The target is the DUF7668 domain-containing protein from the Microgenomates group.

Target sequence: MDNQTFEQIKKATREVEIALVNGDYISVDSSARKSRLTGEEIKNAIDKYGGKLSLSPESTYNNIYTIEIENSNPKAWAVDLDLWTNGKLSDLTAQLTVVAEERGFIGLIDDIHVL

Starting antibody, heavy then light variable domain, each numbered sequentially: VH: QVQLVQSGAEVKKPGSSVKVSCKASGGTFSKLTIGWVRQAPGQGLEWVGSVIIIYDLTNYARKFQGRVTITADKSSNIAYMELTSLRFEDTAVYYCARLLRGEPENGVRRNSFILDVWGQGTTVTVSS VL: QSALTQPPSASGSPGQSVTISCTGTYNDPGLLRFVSWYQQHAGKVPKLMIFETSKRPSGVPDRFSGSKSGNTASLTVSGLQAEDEADYYCSSYARNSRLIVFGGGTKLTVL

The predicted pose of the binder on its target:
């Protein structure tokens, strides 16, 4: 995977993380995809745990797990974004599909869970 | 040291239900993830599903969706697996086990999942 | 159909090495990224032997080793001993289904 493509994947992933950290759960809740969690369920789980989502350190984006989805059209990648709470790595992972759309790469949330 | 002790053997009729218990001791129950694995006589290991207790989040293998319910009771430190509409092929030993995720590296979690502590197994026999 | 395929049996004589394979049957971004191996003696609960493809838990002899090449993971048992006779299961995480999967198992016989 070339460096330009990986940078676009990171950007799309970062936009999803920022939306989650800012509590914009409506923009990340995709009813067109089968998700285990709604934005409300994510919020409730974090509130119950006693933490607040925080941005991951920039260095983690160089290590995010990214793999191309074979025969995808448009091109797409499976991306695992590990979530942070109170400045520390949490048990939650946001599993994304990043899609190379004509107007830019878009991150879609497939699920958010520990397993 | 976490230990898992399961309920005793069950004999059930087709169409009925079974609820297997898994009592945990020696750790903080709410921090556990409990997985369930079954093994039919002479057959291999088969994933049933899990519960992440602190989040009350479940995951079920497709084969069991609609028939299995996995729960955890924090007040008693017992996890349960209930399987309904039992069939002859549900005859198996059902194990609970502690599910661990691999330690993070470079600030990134790993999907290296292991089952390191196992219950003794519960034999469920479905017969008419 | 299991997502992971293992040979149903393997055998070797004492002192030899035996390798058991575990091959992914369909594309999944997480499948075979990390592989675990379990040993199960007859009538006993399974025991974790290898995790993260090649790492050994404390107490597992170094004659058990794991590796991966392409779409196939391998468990190698060197210096084969009579007590190694058991069933062996590979396991991995299928990312798209969010599930733990097991191979069908390999019965290892020590001749």
């Amino acid at each position: 995977m070339d460096n330009q493509t990986f940078e676009q994947i990171k950007k799309a992933t970062r936009e999803v993380e920022i939306a989650l950290v800012n509590g914009d759960y409506i923009s990340v809740d995709s009813s067109a995809r089968k998700s285990r969690l709604t934005g409300e369920e994510i919020k409730n789980a974090i509130d119950k745990y006693g933490g607040k989502l925080s941005l991951s350190p920039e260095s983690t984006y160089n290590n995010i797990y990214t793999i191309e989805i074979e025969n995808s059209n448009p091109k797409a990648w499976a991306v695992d974004l590990d979530l942070w709470t109170n400045g520390k790595l949490s048990d939650l992972t946001a599993q994304l599909t990043v899609v190379a759309e004509e107007r830019g790469f878009i991150g879609l949330i497939d699920d958010i869970h520990v397993l | 040291q976490v230990q898992l002790v399961q309920s005793g053997a069950e004999v059930k009729k087709p169409g009925s239900s079974v609820k297997v218990s898994c009592k945990a001791s020696g750790g903080t129950f709410s921090k556990l993830t409990i997985g369930w694995v079954r093994q039919a006589p002479g057959q291999g290991l088969e994933w049933v599903g899990s519960v992440i207790i602190i989040y009350d989040l479940t995951n079920y293998a497709r084969k069991f969706q609609g028939r299995v319910t996995i729960t955890a009771d924090k007040s008693s430190n017992i996890a349960y697996m209930e399987l309904t509409s039992l069939r002859f092929e549900d005859t198996a030993v059902y194990y609970c086990a502690r599910l661990l995720r691999g330690e993070p590296e470079n600030g990134v979690r790993r999907n290296s999942f292991i089952l390191d502590v196992w219950g003794q197994g519960t034999t469920v026999t479905v017969s008419s | 159909q299991s997502a992971l395929t293992q040979p149903p049996s393997a055998s070797g004589s004492p002192g030899q090495s035996v390798t058991i394979s575990c091959t992914g049957t369909y594309n999944d971004p997480g499948l075979l990224r990390f592989v675990s191996w379990y040993q199960q003696h007859a009538g006993k609960v399974p025991k974790l032997m290898i995790f993260e493809t090649s790492k050994r838990p404390s107490g597992v002899p170094d004659r058990f080793s794991g590796s991966k090449s392409g779409n196939t993971a391998s468990l190698t048992v060197s210096g084969l001993q009579a007590e190694d006779e058991a069933d062996y299961y590979c396991s991995s995480y299928a990312r798209n289904s969010r599930l733990i999967v097991f191979g069908g198992g390999t019965k290892l016989t020590v001749l």

Every structure here, and every change in binding, is computed by a model that predicts the complex; none is measured.

## Design 1: light R33V

In the light R33V variant, the predicted bond with the target is weaker than in the parent, the best design so far. Light R33 sits in CDR-L1, where its long side chain lies against the target's Y65. With V33, the model no longer places the antibody reliably, so no new contacts can be read. A likely reason is size: V is much shorter than R and covers less of the tyrosine. The parent stays as it is.

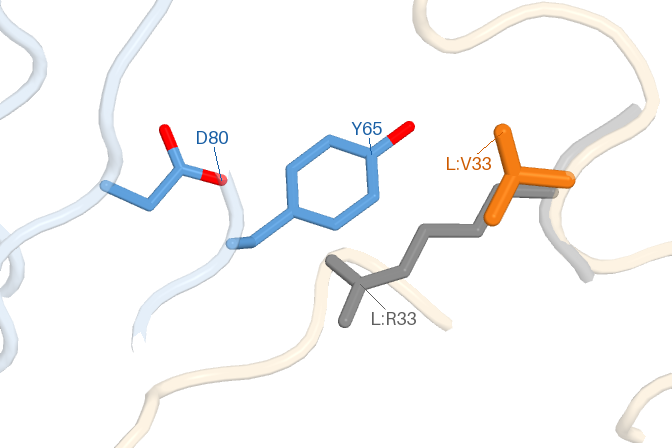
Light R33V beside the target's Y65 and D80, with the old side chain in gray, the new one in orange and target residues in blue, the variant laid onto the earlier pose. Here and below, any dashes link polar atoms that lie close in one sampled model; the text counts only contacts that most of the models share.

## Design 2: light R33K

The light R33K variant's predicted grip on the target is looser than the parent's. This mutation keeps the positive charge next to the target's Y65, yet the model again finds no dependable arrangement. Charge alone therefore seems insufficient here. R ends in a broad, flat group that K lacks, and that may be what suits an aromatic neighbor. R33 remains in the parent.

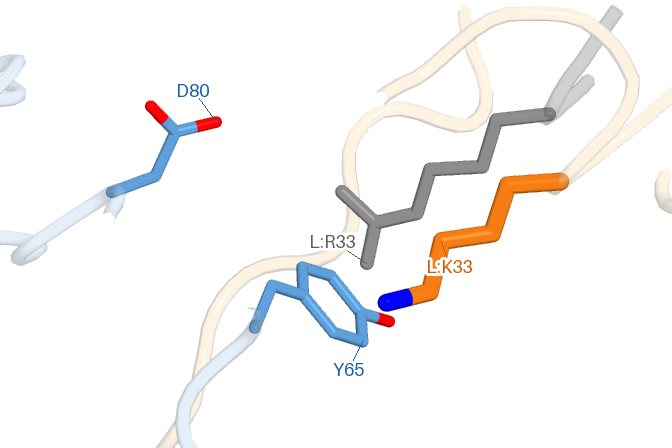
Light R33K, with the target's Y65 and D80.

## Design 3: heavy R109K/light G30P

For binding to the target, heavy R109K/light G30P is predicted to be detrimental. In CDR-H3, the side chain of heavy R109 forms a salt bridge with the target's D91 and hydrogen-bonds to the backbone of S90, while its own backbone hydrogen-bonds to D82. It also packs against L89. Light G30, in CDR-L1, only grazes Y65. The variant's placement is too uncertain to show which contacts survive. K keeps the charge, whereas P is bulkier and stiffer than G and may disturb the light loop, but the pair can't be separated. Neither mutation is kept.

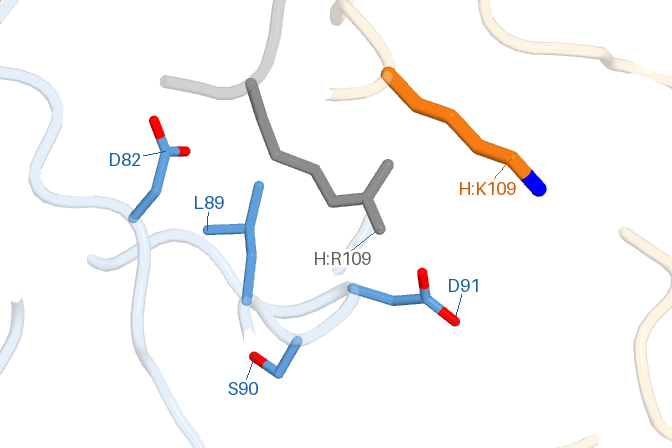
Heavy R109K laid onto the earlier pose, with the target's D82, L89, S90 and D91.

## Design 4: heavy Y55N/heavy R109S

Our calculations indicate that heavy Y55N/heavy R109S disfavors complex formation with the target. Heavy Y55, in CDR-H2, rests its ring on the target's Y49 and V114; heavy R109 reaches D82, L89, S90 and D91. Neither N55 nor S109 has a contact that can be trusted, because the predicted complex is unsettled. Both replacements are much smaller, so they probably leave space where the parent has contact. Which one matters more is unknown, and the parent is unchanged.

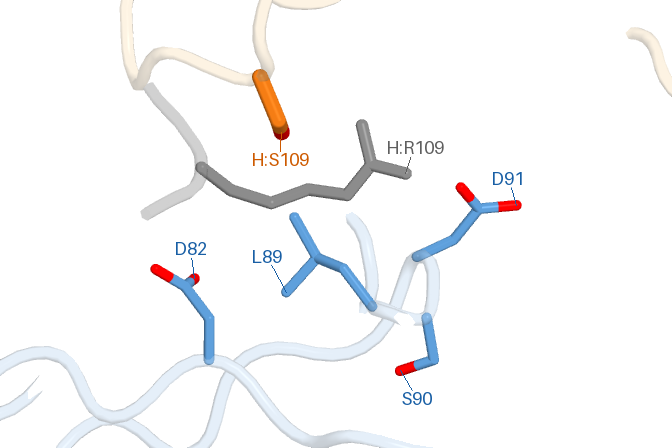
Heavy R109S laid onto the earlier pose, with the target's D82, L89, S90 and D91.

## Design 5: light N27T/light G30N

The light N27T/light G30N variant is predicted to bind the target less tightly than the parent. Both residues are in CDR-L1: N27 hydrogen-bonds to the target's E70, and G30 lies close to Y65 with very little contact. The model gives no trustworthy position for T27 or N30. T can still form hydrogen bonds, so lost polarity is not an obvious cause; the added bulk at position 30 may be one, though the pair leaves this open. The parent keeps N27 and G30.

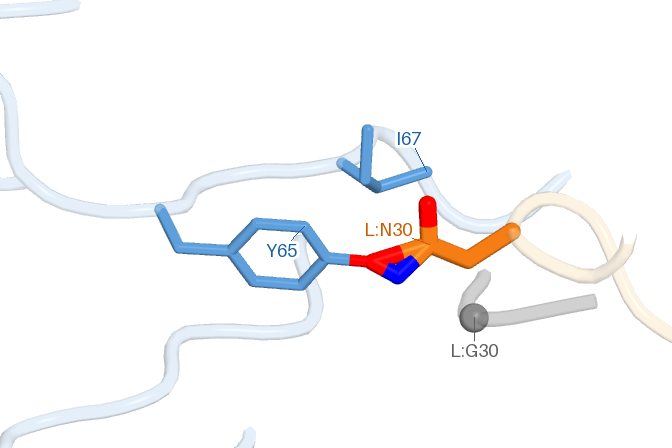
Light G30N, with the target's Y65 and I67.

## Design 6: light G30K

In the light G30K variant, the predicted bond with the target is weaker than in the parent. Here position 30 changes by itself. G has no side chain to crowd the target's Y65, while K adds a long, charged one, and the model can't seat the result with confidence. The simplest inference is that this spot has little room for a side chain. G30 stays.

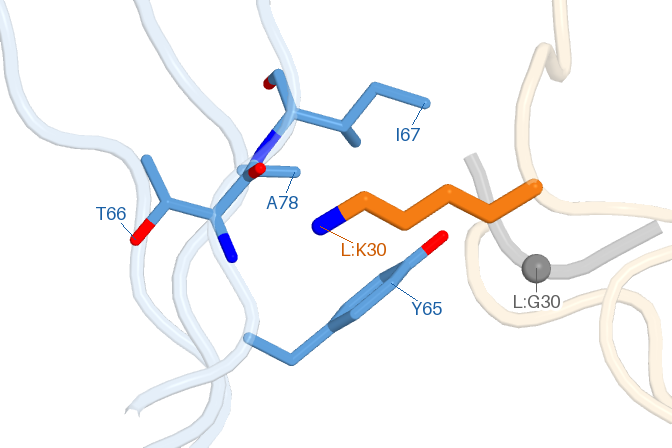
Light G30K laid onto the earlier pose, with the target's Y65, T66, I67 and A78.

## Design 7: heavy I52V/heavy R109H

The heavy I52V/heavy R109H variant's predicted grip on the target is far tighter than the parent's. In CDR-H2, V52 still packs on the target's V114 and L115, as I52 did. In CDR-H3, H109 keeps its backbone hydrogen bond to D82, its side-chain hydrogen bond to the backbone of S90 and its packing on D82 and L89, but gives up the salt bridge with D91. Nearby, heavy R101 now also packs on L115. Two slightly smaller side chains may fit more neatly, though these contacts don't explain so large a gain, nor which mutation drives it. Both are carried forward in the new parent.

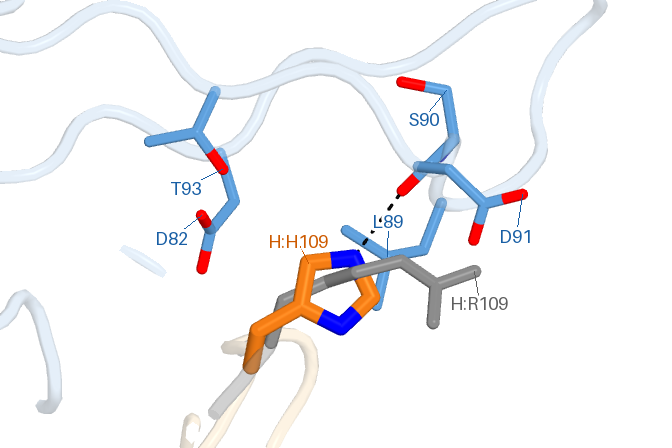
Heavy R109H, with the target's D82, L89, S90, D91 and T93.

## Design 8: light R98F

For binding to the target, light R98F is predicted to be strongly detrimental. Light R98, in CDR-L3, forms a salt bridge with the target's D111 and packs on H113. F98 could offer a ring to H113 but has no charge for D111, which probably accounts for much of the loss. The model no longer commits to a binding arrangement. R98 is retained.

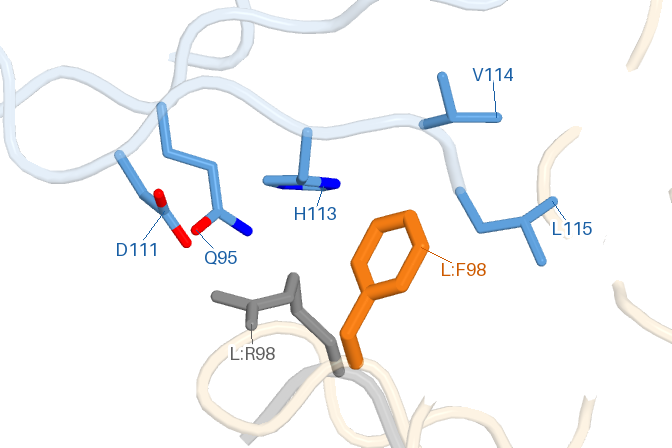
Light R98F laid onto the earlier pose, with the target's Q95, D111, H113, V114 and L115.

## Design 9: heavy G107N/light R95L

Our calculations indicate that heavy G107N/light R95L greatly disfavors complex formation with the target. Heavy G107, in CDR-H3, comes near the target's T60, W84 and L89 without truly pressing on them. Light R95, in CDR-L3, does far more: its side chain forms a salt bridge with D80, hydrogen-bonds to the backbone of V79 and packs on the target's Q95. No contact is predicted reliably for N107 or L95. L can't replace the charge facing D80, a plausible cause, but N107 may contribute. The parent is kept.

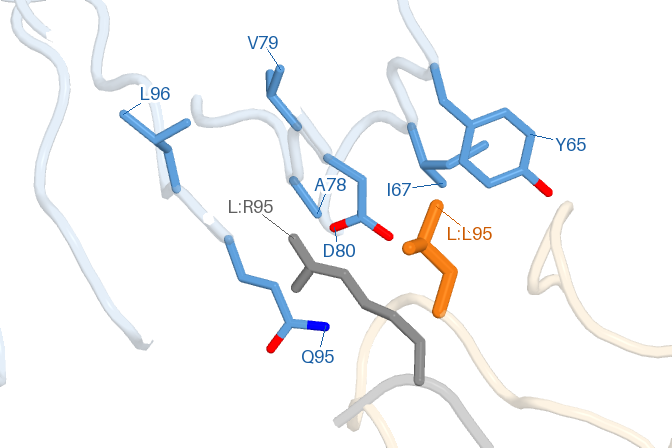
Light R95L, with the target's Y65, I67, A78, V79, D80, Q95 and L96.

## Design 10: light N27W/light R95G

The light N27W/light R95G variant is predicted to bind the target far less tightly than the parent. N27 hydrogen-bonds to the target's E70, and R95 pairs with D80. W27 is large and G95 has no side chain; neither settles into a believable contact. Losing the positive charge beside D80 again looks costly, but the bulky W27 changes at the same time, so the blame can't be assigned. Neither mutation is adopted.

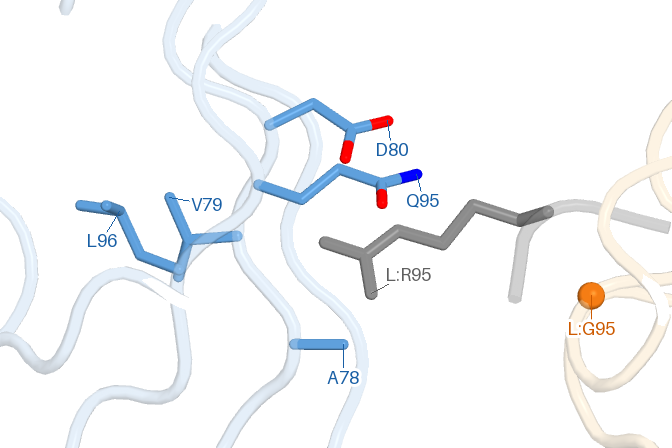
Light R95G laid onto the earlier pose, with the target's A78, V79, D80, Q95 and L96.

## Design 11: heavy H109R/light R98Y

In the heavy H109R/light R98Y variant, the predicted bond with the target is much weaker than in the parent. H109R restores the starting residue in CDR-H3, while R98Y removes the partner of the target's D111 in CDR-L3. The model loses its confident placement of both residues. Y98, like F98 before it, carries no positive charge for D111, a likely contributor. Whether R109 also hurts can't be told from this pair. H109 and R98 remain.

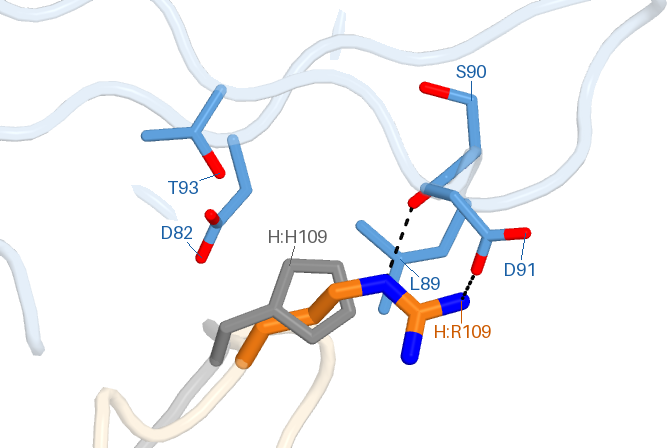
Heavy H109R, with the target's D82, L89, S90, D91 and T93.

## Design 12: heavy Y55W/heavy G107N

The heavy Y55W/heavy G107N variant's predicted grip on the target is far looser than the parent's. In the current parent, Y55 hydrogen-bonds to the target's Y49 and D91 and packs on both, as well as on V114. W55 is aromatic too, but larger and without Y's hydroxyl. That may spoil the fit, although N107 arrives with it and the uncertain structure can't divide the loss. The parent holds.

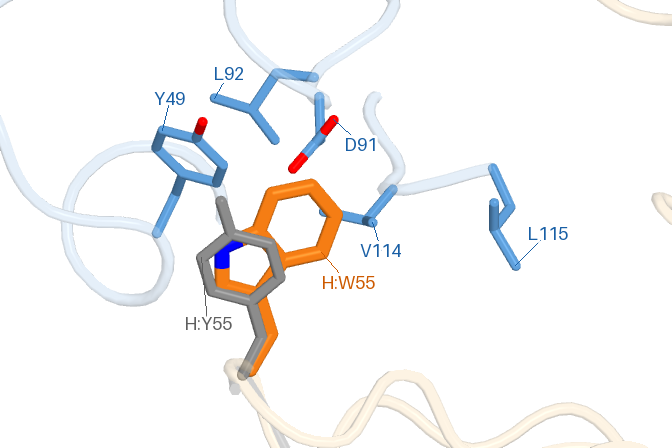
Heavy Y55W laid onto the earlier pose, with the target's Y49, D91, L92, V114 and L115.

## Design 13: heavy Y55F

For binding to the target, heavy Y55F is predicted to be strongly detrimental. The mutation removes only a hydroxyl, yet the whole predicted pose shifts. F55 packs on the target's A45 and I112 instead of Y49, D91 and V114. Heavy K31 and I54 pick up contacts with Y49, but V52 and L57 lose theirs with V114. The hydroxyl's hydrogen bonds probably help hold the parent's arrangement. Y55 is kept.

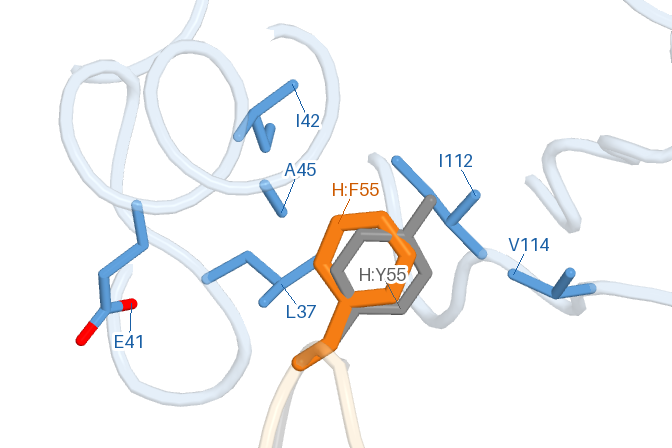
Heavy Y55F, the old binder laid onto the new pose, with the target's L37, E41, I42, A45, I112 and V114.

## Design 14: heavy V52Q/light R95Y

Our calculations indicate that heavy V52Q/light R95Y greatly disfavors complex formation with the target. V52 packs on the target's greasy V114 and L115, and R95 pairs with D80. Q52 brings polarity to an oily patch, and Y95 takes charge away from an acidic one. Either mismatch could explain the loss, but the model offers no secure contacts to decide between them. The parent is unchanged.

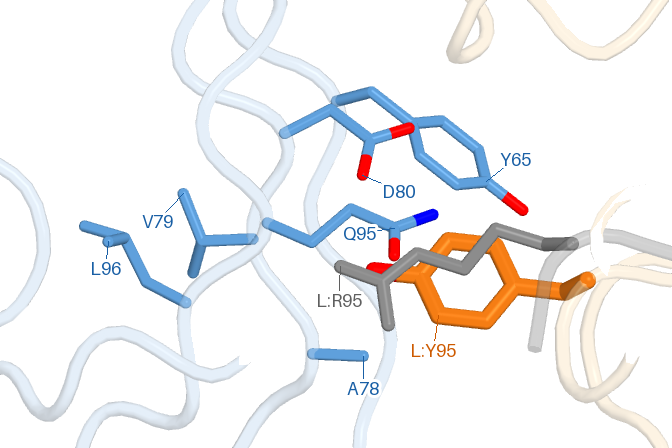
Light R95Y laid onto the earlier pose, with the target's Y65, A78, V79, D80, Q95 and L96.

## Design 15: heavy I54K

Taken alone, the heavy I54K variant may well bind the target far more tightly than the parent, by prediction. I54, in CDR-H2, has no lasting contact with the target; K54 just brushes D91. Elsewhere, the backbone of heavy N106 gains a hydrogen bond to N63, while heavy L57 stops packing on K48 and light P29 loses a backbone hydrogen bond to Y65. A positive charge near acidic D91 may help, but such modest contacts don't fully explain the size of the gain. K54 joins V52 and H109 in the new parent.

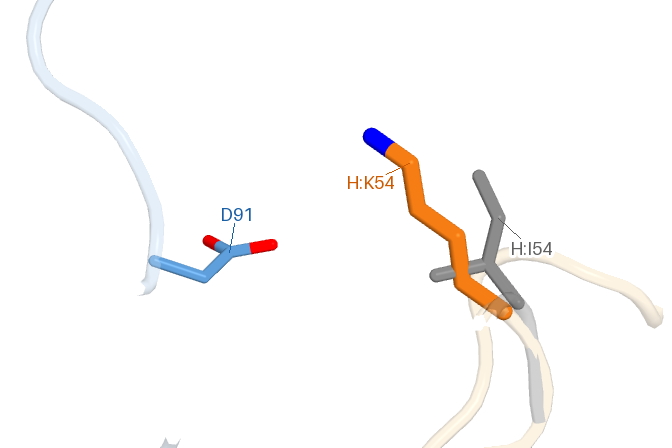
Heavy I54K, with the target's D91.

## Design 16: heavy L57F/heavy R101L

In the heavy L57F/heavy R101L variant, the predicted bond with the target is much weaker than in the parent. F57, in CDR-H2, still packs on the target's Y49 and V114, exchanging H113 for K48. In CDR-H3, L101 keeps the packing on L115 but loses R101's hydrogen bonds to T93 and the backbone of D91. The N106 bond to N63 also disappears. L's inability to form those side-chain hydrogen bonds is a likely factor, though F57 may share in the loss. Neither mutation is carried forward.

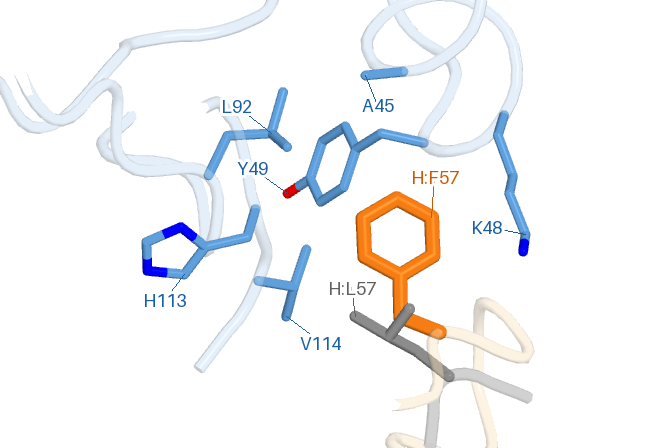
Heavy L57F, with the target's A45, K48, Y49, L92, H113 and V114.

## The best design

The best predicted design is the parent of that last comparison: the starting antibody with heavy I52V/I54K/R109H.

Best design, heavy then light: VH: QVQLVQSGAEVKKPGSSVKVSCKASGGTFSKLTIGWVRQAPGQGLEWVGSVVIKYDLTNYARKFQGRVTITADKSSNIAYMELTSLRFEDTAVYYCARLLRGEPENGVHRNSFILDVWGQGTTVTVSS VL: QSALTQPPSASGSPGQSVTISCTGTYNDPGLLRFVSWYQQHAGKVPKLMIFETSKRPSGVPDRFSGSKSGNTASLTVSGLQAEDEADYYCSSYARNSRLIVFGGGTKLTVL

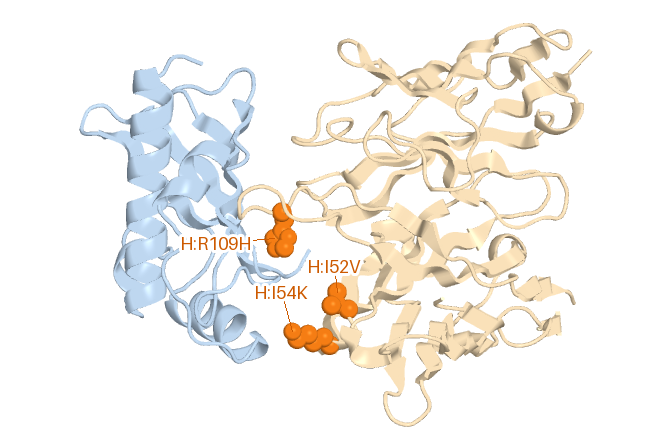
The whole final complex, target in pale blue and binder in pale orange, with the side chains that differ from the start as orange spheres.

## What this target wants from a binder

The predictions favor positive charge on the light chain where the target is acidic. R98 faces D111, and its loss to F alone is costly. R95 faces D80; L, G and Y all fare badly there, though always alongside another mutation. At light position 33, R is favored over both V and K, so length and shape seem to matter beside Y65, not just charge. Light G30 is best left bare: K fails alone, and P and N fail in pairs.

On the heavy chain, Y55 appears to need both its ring and its hydroxyl, since F alone shifts the pose. A small, oily residue at position 52 suits V114 and L115; I and V both pack there, while Q appears only in a losing pair. K54 is favored near D91. H109 belongs to a strongly improved pair, but its own share is unproven. R101, with its hydrogen bonds to T93 and D91, and L57 are safer kept, as is G107, though none of these is tested alone.

What to avoid, then, is removing charge opposite D80 or D111, adding bulk at light G30, or trimming the hydroxyl from heavy Y55.